The target was acetoacetate decarboxylase from Mycobacteriales.

Target sequence: MAVFLRKMLGIGKLPDDMRAQVESEGVLHLAEFVPVTYRFSGNIPGKVAKSNISSYVGALALTSERVLGTLSTVPNKAGRTVDHRWDAPPGTMVHGTLDESGLTLHVPDISVVDPGFSGSLKLHYKEPLPADLLMRIPQRTFTFDVPAKFVYSVCGVPAH

Starting minibinder sequence: DDEDAEYKSYFVKNPVAWLFLARRLIALEAAGGGSAAEIKRLMKESIAESRRWRREDFPDDEDAQ

A model of the two together, with the target as the first chain:
Amino acid sequence: MAVFLRKMLGIGKLPDDMRAQVESEGVLHLAEFVPVTYRFSGNIPGKVAKSNISSYVGALALTSERVLGTLSTVPNKAGRTVDHRWDAPPGTMVHGTLDESGLTLHVPDISVVDPGFSGSLKLHYKEPLPADLLMRIPQRTFTFDVPAKFVYSVCGVPAH
Amino acid sequence: DDEDAEYKSYFVKNPVAWLFLARRLIALEAAGGGSAAEIKRLMKESIAESRRWRREDFPDDEDAQ
Repeated sequence: MAVFLRKMLGIGKLPDDMRAQVESEGVLHLAEFVPVTYRFSGNIPGKVAKSNISSYVGALALTSERVLGTLSTVPNKAGRTVDHRWDAPPGTMVHGTLDESGLTLHVPDISVVDPGFSGSLKLHYKEPLPADLLMRIPQRTFTFDVPAKFVYSVCGVPAH
Repeated sequence: DDEDAEYKSYFVKNPVAWLFLARRLIALEAAGGGSAAEIKRLMKESIAESRRWRREDFPDDEDAQ
């Protein structure tokens, strides 16, 4: 049991290179080991679901310059789900919302990412954010674009 | 044994349940440690908490356990 529990220690840690970046930018909030809910409904190559629900673990950083979120699906592996600079122009695909319940990333129509996709995708980083922290960040809603590989990765489908 | 294998499989598949267990184990160590039976109870509590936590986002979905 103890050996198994030690193997799980790498899930939800912010990778060292990303930590160095966010620390250089002026950290407003950094949380590792953040529990995340996932829901997918739709059709993509390799996955069809009316309502596929799961839980993941990741990290969430809010800096003076950006919001950065990661998602770990297995020990020692994490990828960015969001890396949005506050001064970036808005996208059209993913809708980010920061509130006291955390960060929600919502793609209401995943066909905007790739015409072969259909349905919707939602992640909720359930990291409580105090109201005074929320007043210090430049945006609480934002939009950004993602490649098709983002959808495959979040849905747990091997890369195409 | 079979019960230990079932817990290992569950926590591999449900890393949020593992997070809740890790938090409980840290608190147990701070309180002076505990028995194997107490650790098993914390496993069950962590699984139950992860299911409640997940259902908060999906209250109408039977698959949200």

All structures and effects on binding described here were computational predictions, and none was measured.

## Step 1: D61→E

The mutation D61→E lengthened a binder loop residue that formed a salt bridge with target R39, hydrogen-bonded to S51 and lay against I53. It likely left complex formation unaffected, and the starting design remained the parent. E61 made the same contacts, suggesting that the loop could accommodate either acidic side chain.

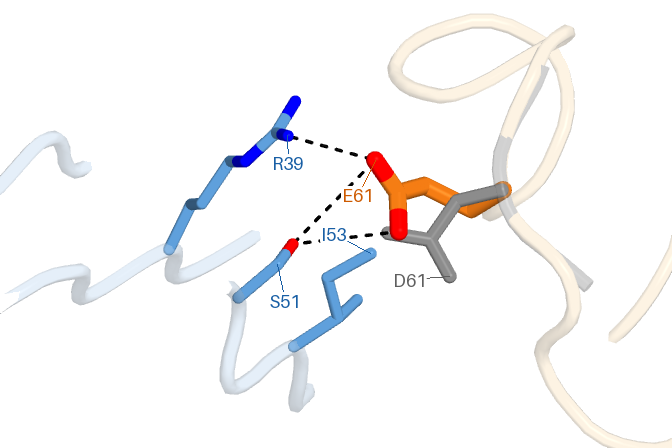
Binder D61→E with target R39, S51 and I53, showing the old side chain in gray, the new in orange and target residues in blue. Here and below, any dashes link polar atoms that lie close in one sampled model; the text follows the consensus of the predictions, so the two can differ.

## Step 2: E56→Q

In binder helix 3, E56→Q neutralized a residue that formed a salt bridge with target K126. The variant was predicted to be affinity-lowering and was discarded. It could not be placed reliably on the target, so the loss of charge pairing was only a plausible explanation.

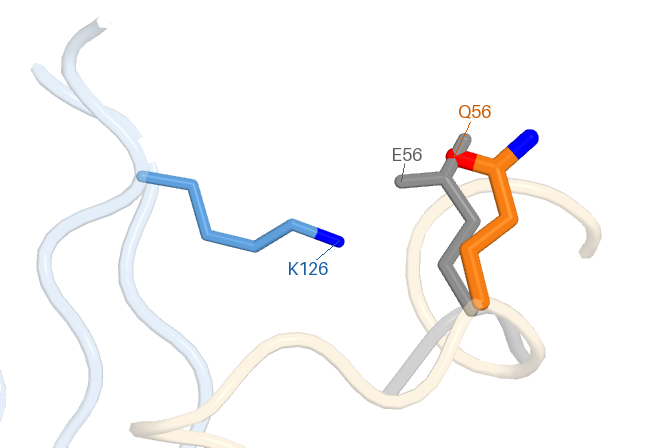
Binder E56→Q laid onto the parent's pose, with target K126.

## Step 3: D4→Y

D4→Y put an aromatic ring at a position in binder helix 1 that had no persistent target contact. Incorporating it was expected to reduce affinity, and the parent was retained. The variant's binding geometry was uncertain, and the contacts offered no explanation.

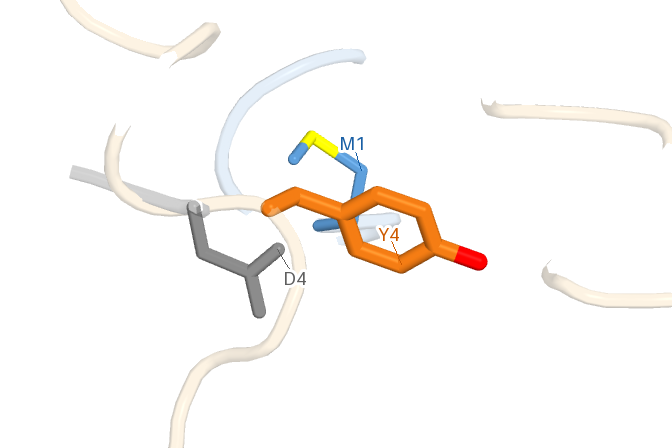
Binder D4→Y superimposed on the parent's pose, with target M1.

## Step 4: W53→F

W53→F shrank a residue of binder helix 3 that touched target P35, V36, T37, S55 and K126 and made a backbone hydrogen bond to K126. Predicted binding worsened, and the mutation was dropped. No dependable pose emerged, but the smaller ring may have covered this broad patch less well.

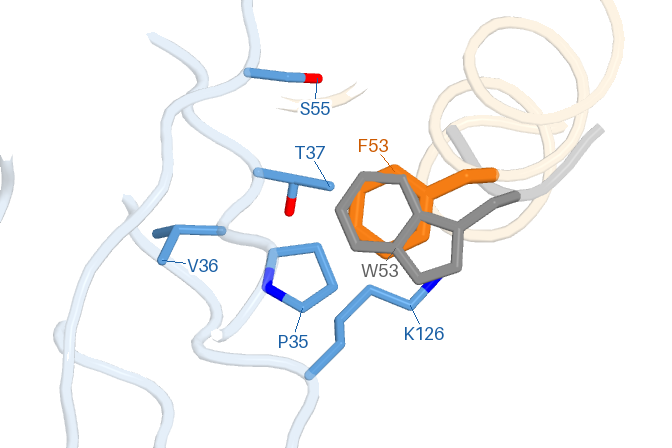
Binder W53→F with target P35, V36, T37, S55 and K126.

## Step 5: L19→M

In binder helix 2, L19→M replaced a leucine resting on target F33, P35 and V57. The result was modelled as a weaker binder and was not kept. M19 touched the same residues, but the pose shifted. Binder helix 1 gained contacts with target F4 and M8, while binder V16 lost target P35 and S55, and binder W18 lost target L5. The longer side chain may have fitted this hydrophobic patch poorly.

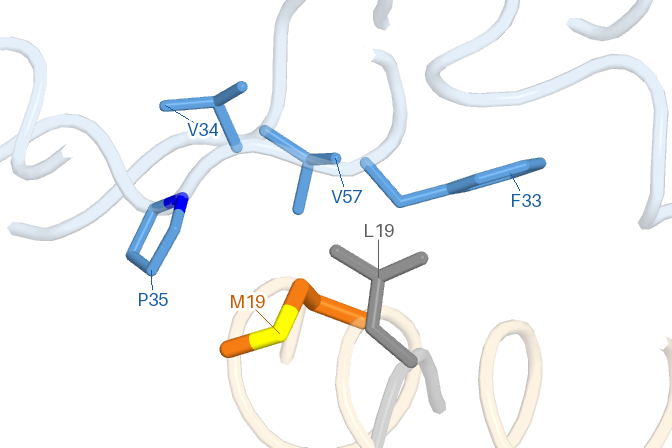
Binder L19→M with target F33, V34, P35 and V57.

## Step 6: L19→A

L19→A cut the same leucine, facing target F33, P35 and V57, down to a methyl group. It was predicted to strengthen binding greatly, and the variant became the parent.

A19 retained these partners as the pose shifted. Binder D4, V12 and P15 gained contacts with target F4, M8 and Y56, respectively, while binder V16, W18 and W53 lost those with target S55, L5 and V36. A small residue probably let helix 2 settle against the target in a way that leucine and methionine obstructed.

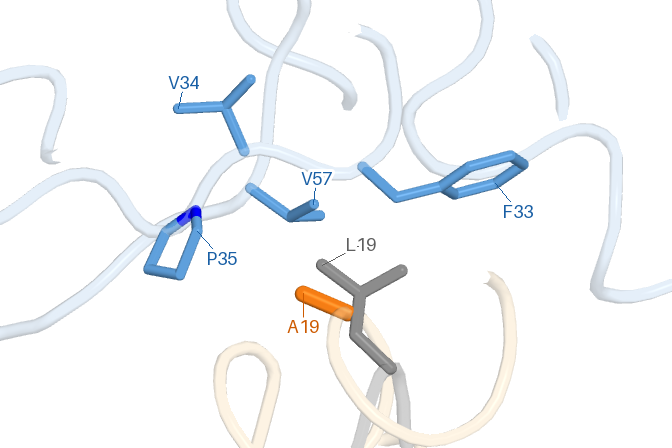
Binder L19→A with target F33, V34, P35 and V57.

## Step 7: W18→A

W18→A removed an indole from binder helix 2 that lay against target M8, L9 and I11 and hydrogen-bonded to the I11 backbone. The mutation likely disfavored complex formation and was rejected. A18 reached only target M8, and contacts along binder helix 1 rearranged. Losing both nonpolar surface and the hydrogen bond was the probable cause.

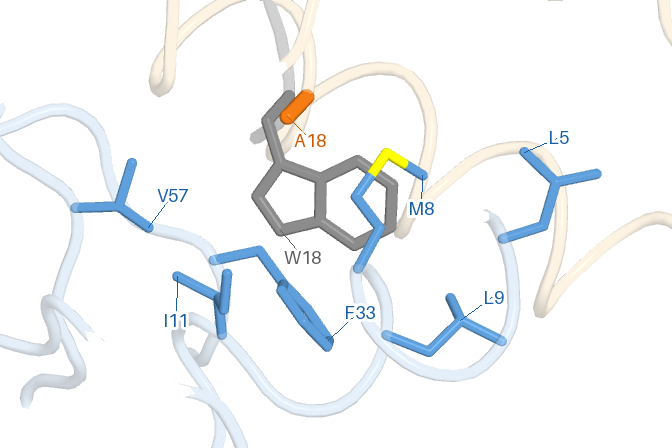
Binder W18→A with target L5, M8, L9, I11, F33 and V57.

## Step 8: K8→E

K8→E reversed the charge of a residue in binder helix 1 that leaned on target F4. The variant was computed to be affinity-preserving, and the parent stood. E8 still touched F4, and binder P15 gained target S55. The F4 contact presumably relied on the methylene groups common to both side chains.

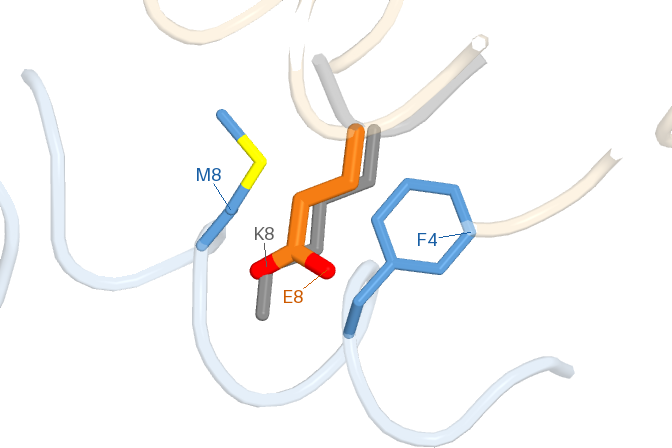
Binder K8→E with target F4 and M8.

## Step 9: F58→Q

F58→Q placed an amide where a binder loop ring had covered target T37, R39 and I53. Incorporating it was not expected to alter affinity, and it was not carried forward. Q58 instead hydrogen-bonded to target S55, while binder W53 lost target T37. The polar bond may have offset the lost packing.

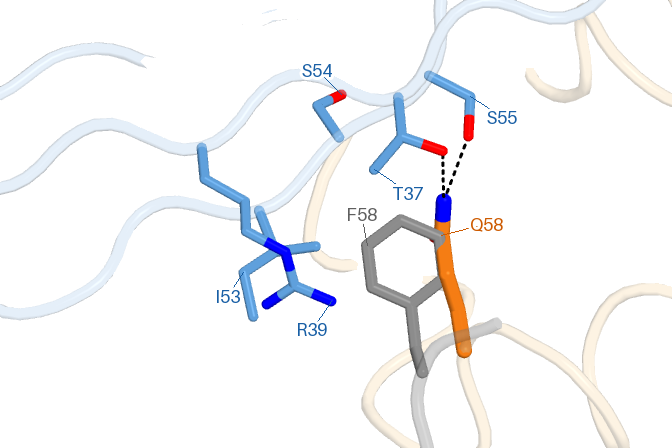
Binder F58→Q with target T37, R39, I53, S54 and S55.

## Step 10: W18→F

W18→F substituted a smaller aromatic for the binder tryptophan that contacted target M8, L9 and I11. Predicted binding worsened sharply, so W18 stayed. F18 kept M8 and L9 but lost I11, and among other changes binder P15 left target Y56 and V57. Phenylalanine lacks the indole NH that bonded to the I11 backbone, which probably contributed, although this did not explain why it fared worse than alanine.

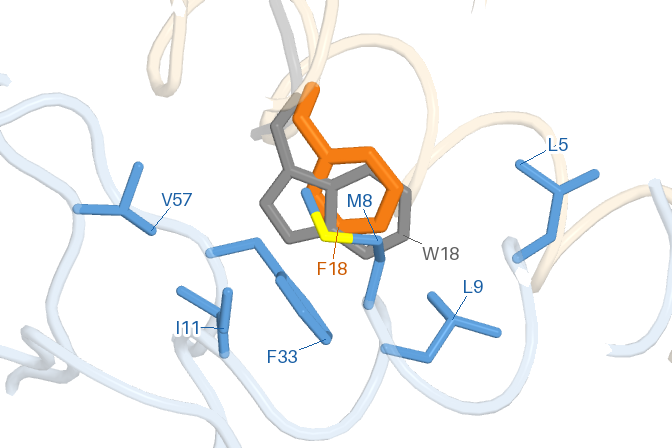
Binder W18→F with target L5, M8, L9, I11, F33 and V57.

## Step 11: E6→A

E6→A removed a charge from binder helix 1 at a site with no stable target partner. The variant was modelled as an equally good binder and was not adopted. A6 likewise made no lasting contact, consistent with a position outside the interface, although binder E29 now touched target M1.

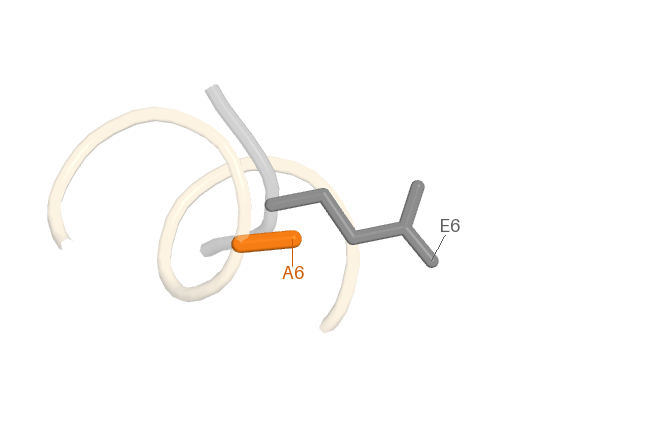
Binder E6→A, with no target residue near enough to draw.

## Step 12: M43→I

M43→I introduced a branched side chain into binder helix 3, where methionine had reached target F4 and L5. It was predicted to leave binding unchanged, and M43 was retained. I43 had no regular partner and binder V12 lost target M8, but new contacts from binder Y7 and P15 to target F4 and S55, respectively, may have compensated.

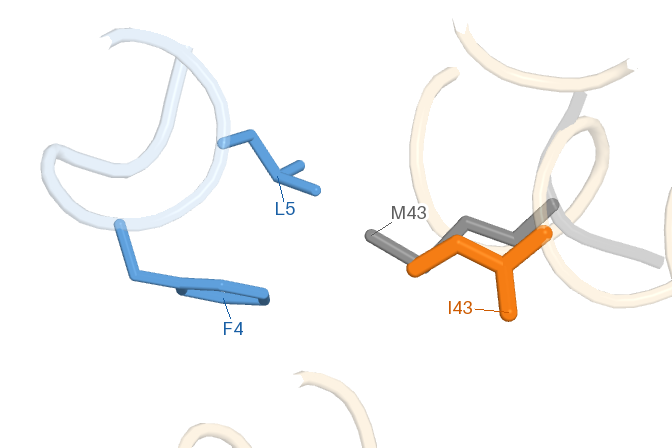
Binder M43→I with target F4 and L5.

## Step 13: A19→R

A19→R put a long, charged side chain where the binder's alanine met target F33, P35 and V57. It likely disfavored complex formation strongly and was discarded. R19 formed a salt bridge with target E127 but lost V57. Binder F20 also lost target P35, and binder R23 lost both its packing on target F33 and its hydrogen bond to that residue's backbone. Bulk at position 19 again appeared costly, even with a new charge pair.

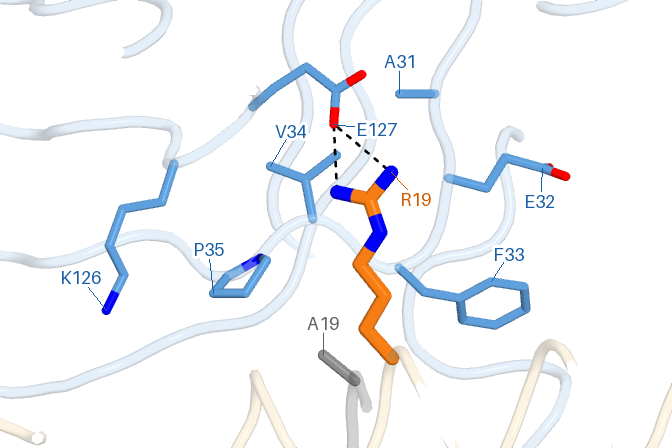
Binder A19→R with target A31, E32, F33, V34, P35, K126 and E127.

## Step 14: D57→N

D57→N neutralized an aspartate in binder helix 3 that lay against target K126 and formed a salt bridge with it. The variant was predicted to be affinity-enhancing and became the parent. N57 hydrogen-bonded to K126 and made a backbone hydrogen bond to target R39. An amide may have suited this site by keeping a polar link while shedding water more easily than a carboxylate.

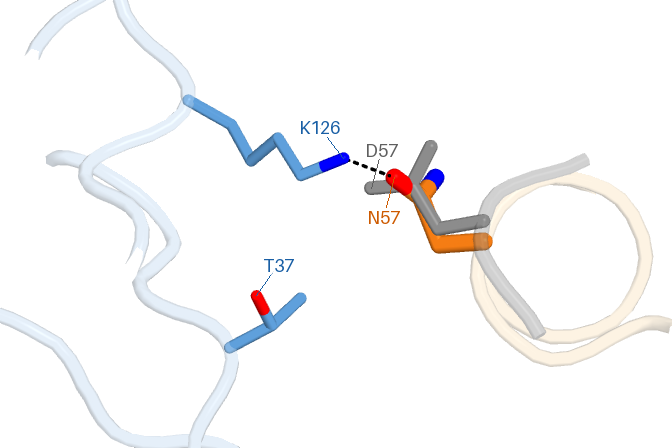
Binder D57→N with target T37 and K126.

## Step 15: K8→E

K8→E was applied to the new parent, in which binder K8 still rested on target F4. Incorporating it was again expected not to alter affinity, and K8 remained. E8 preserved the contact, supporting the inference that charge mattered little here.

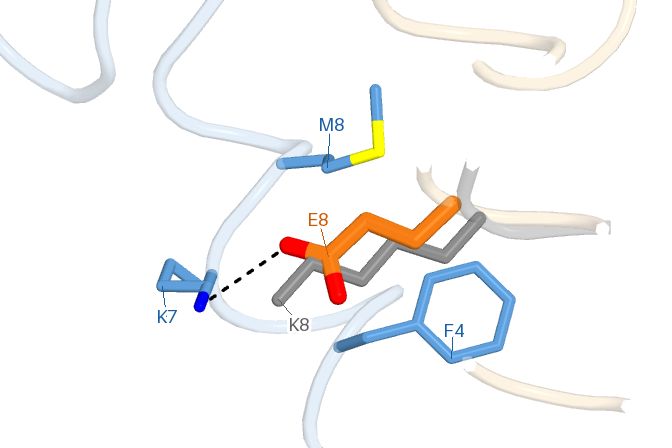
Binder K8→E with target F4, K7 and M8.

## Step 16: A48→K

A48→K added a charge to binder helix 3 at a position with no sustained target contact. Predicted binding held steady, and the parent was unchanged. K48 found no partner either. The backbone hydrogen bond from binder N57 to target R39 disappeared, suggesting that this bond alone did not explain the benefit of N57.

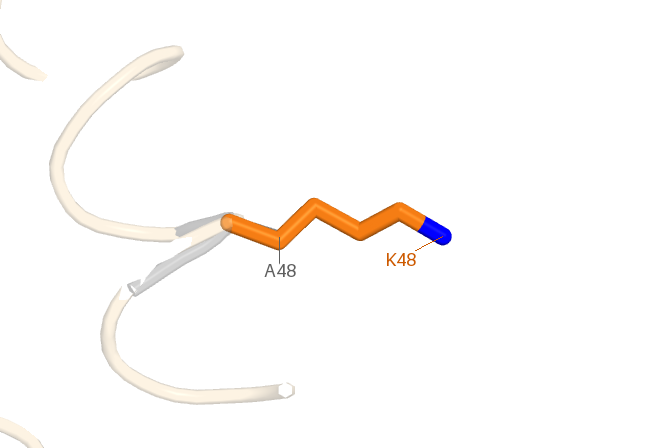
Binder A48→K, with no target residue close enough to show.

## Step 17: I26→E

I26→E introduced an acid into binder helix 2, where isoleucine had touched target F33. The outcome was computed to be an equally good binder, and I26 was kept. E26 still met F33 and formed a salt bridge with target K13, but sat near the like charge of target E32, while binder A19 lost target P35. These effects may have cancelled.

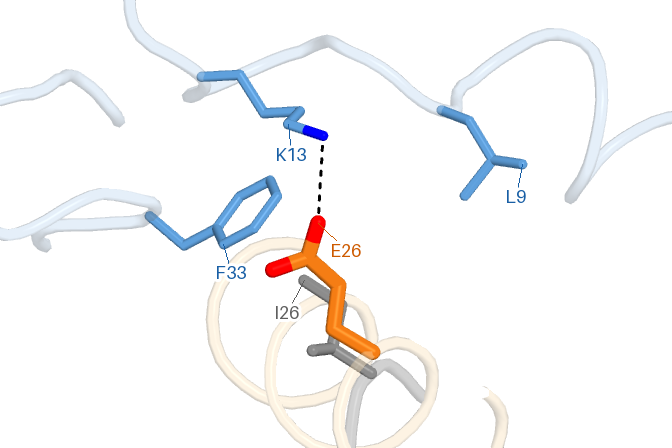
Binder I26→E with target L9, K13 and F33.

## Step 18: Y7→M

Y7→M replaced a tyrosine in binder helix 1 that only grazed target F4. It was predicted to leave binding unchanged and was not taken up. M7 made no consistent contact, suggesting a peripheral position. Elsewhere, binder K8 reached target M1, binder V12 reached target F4, and binder W18 hydrogen-bonded to the backbone of target M8.

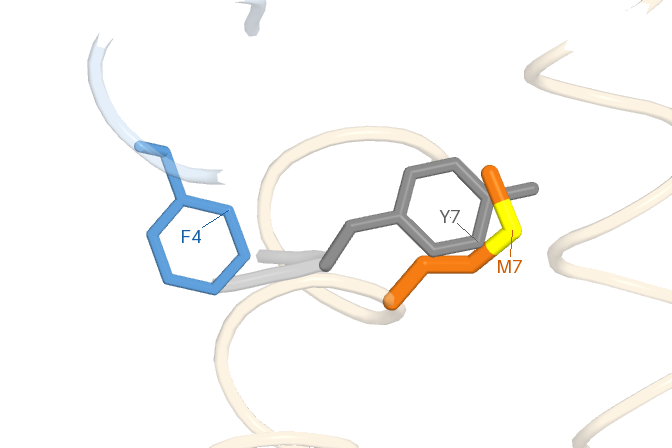
Binder Y7→M with target F4.

## Step 19: W18→F

W18→F was repeated in the parent carrying N57, where binder W18 still engaged target M8, L9 and I11. It likely disfavored complex formation and was rejected. F18 again lost the packing and hydrogen bond at I11, while binder P15 lost target Y56 and V57, and binder A19 lost target P35. The indole thus seemed to help position neighboring parts of helix 2.

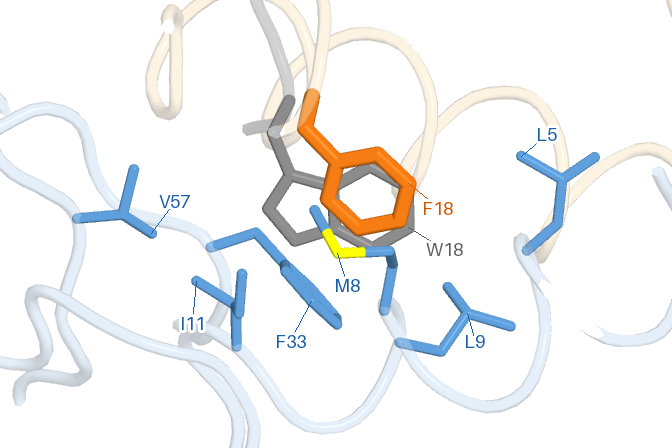
Binder W18→F with target L5, M8, L9, I11, F33 and V57.

## The resulting design and the target's preferences

The best design carried L19→A + D57→N. It was predicted to bind far better than the starting design, and its interface was modelled with confidence.

Final sequence: DDEDAEYKSYFVKNPVAWAFLARRLIALEAAGGGSAAEIKRLMKESIAESRRWRRENFPDDEDAQ

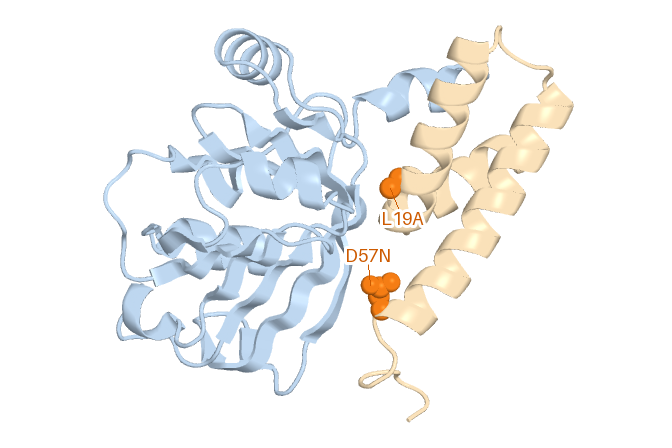
The final complex, with the target in pale blue, the binder in pale orange and side chains that differ from the start as orange spheres.

The predictions favored a binder whose helix 2 fitted against the hydrophobic target surface around F33, P35 and V57. This called for a small residue at binder position 19, where alanine outperformed leucine, methionine and arginine. It also called for tryptophan at position 18, covering target M8, L9 and I11 and donating a hydrogen bond to the I11 backbone. Binder R23 bonded to the backbone of target E32 and F33 and paired with E127, although it was never varied.

In binder helix 3, near target K126, the predictions favored a neutral amide at position 57. They also preferred tryptophan at 53 and glutamate at 56, though both were tested only in the starting design, with replacements whose poses were uncertain. Binder positions 6, 7, 8, 26, 43, 48, 58 and 61 tolerated the substitutions tried, without predicted gain. The changes to avoid were bulk at 19 and loss of the indole at 18, followed, on less secure structural grounds, by phenylalanine at 53, glutamine at 56 and tyrosine at 4.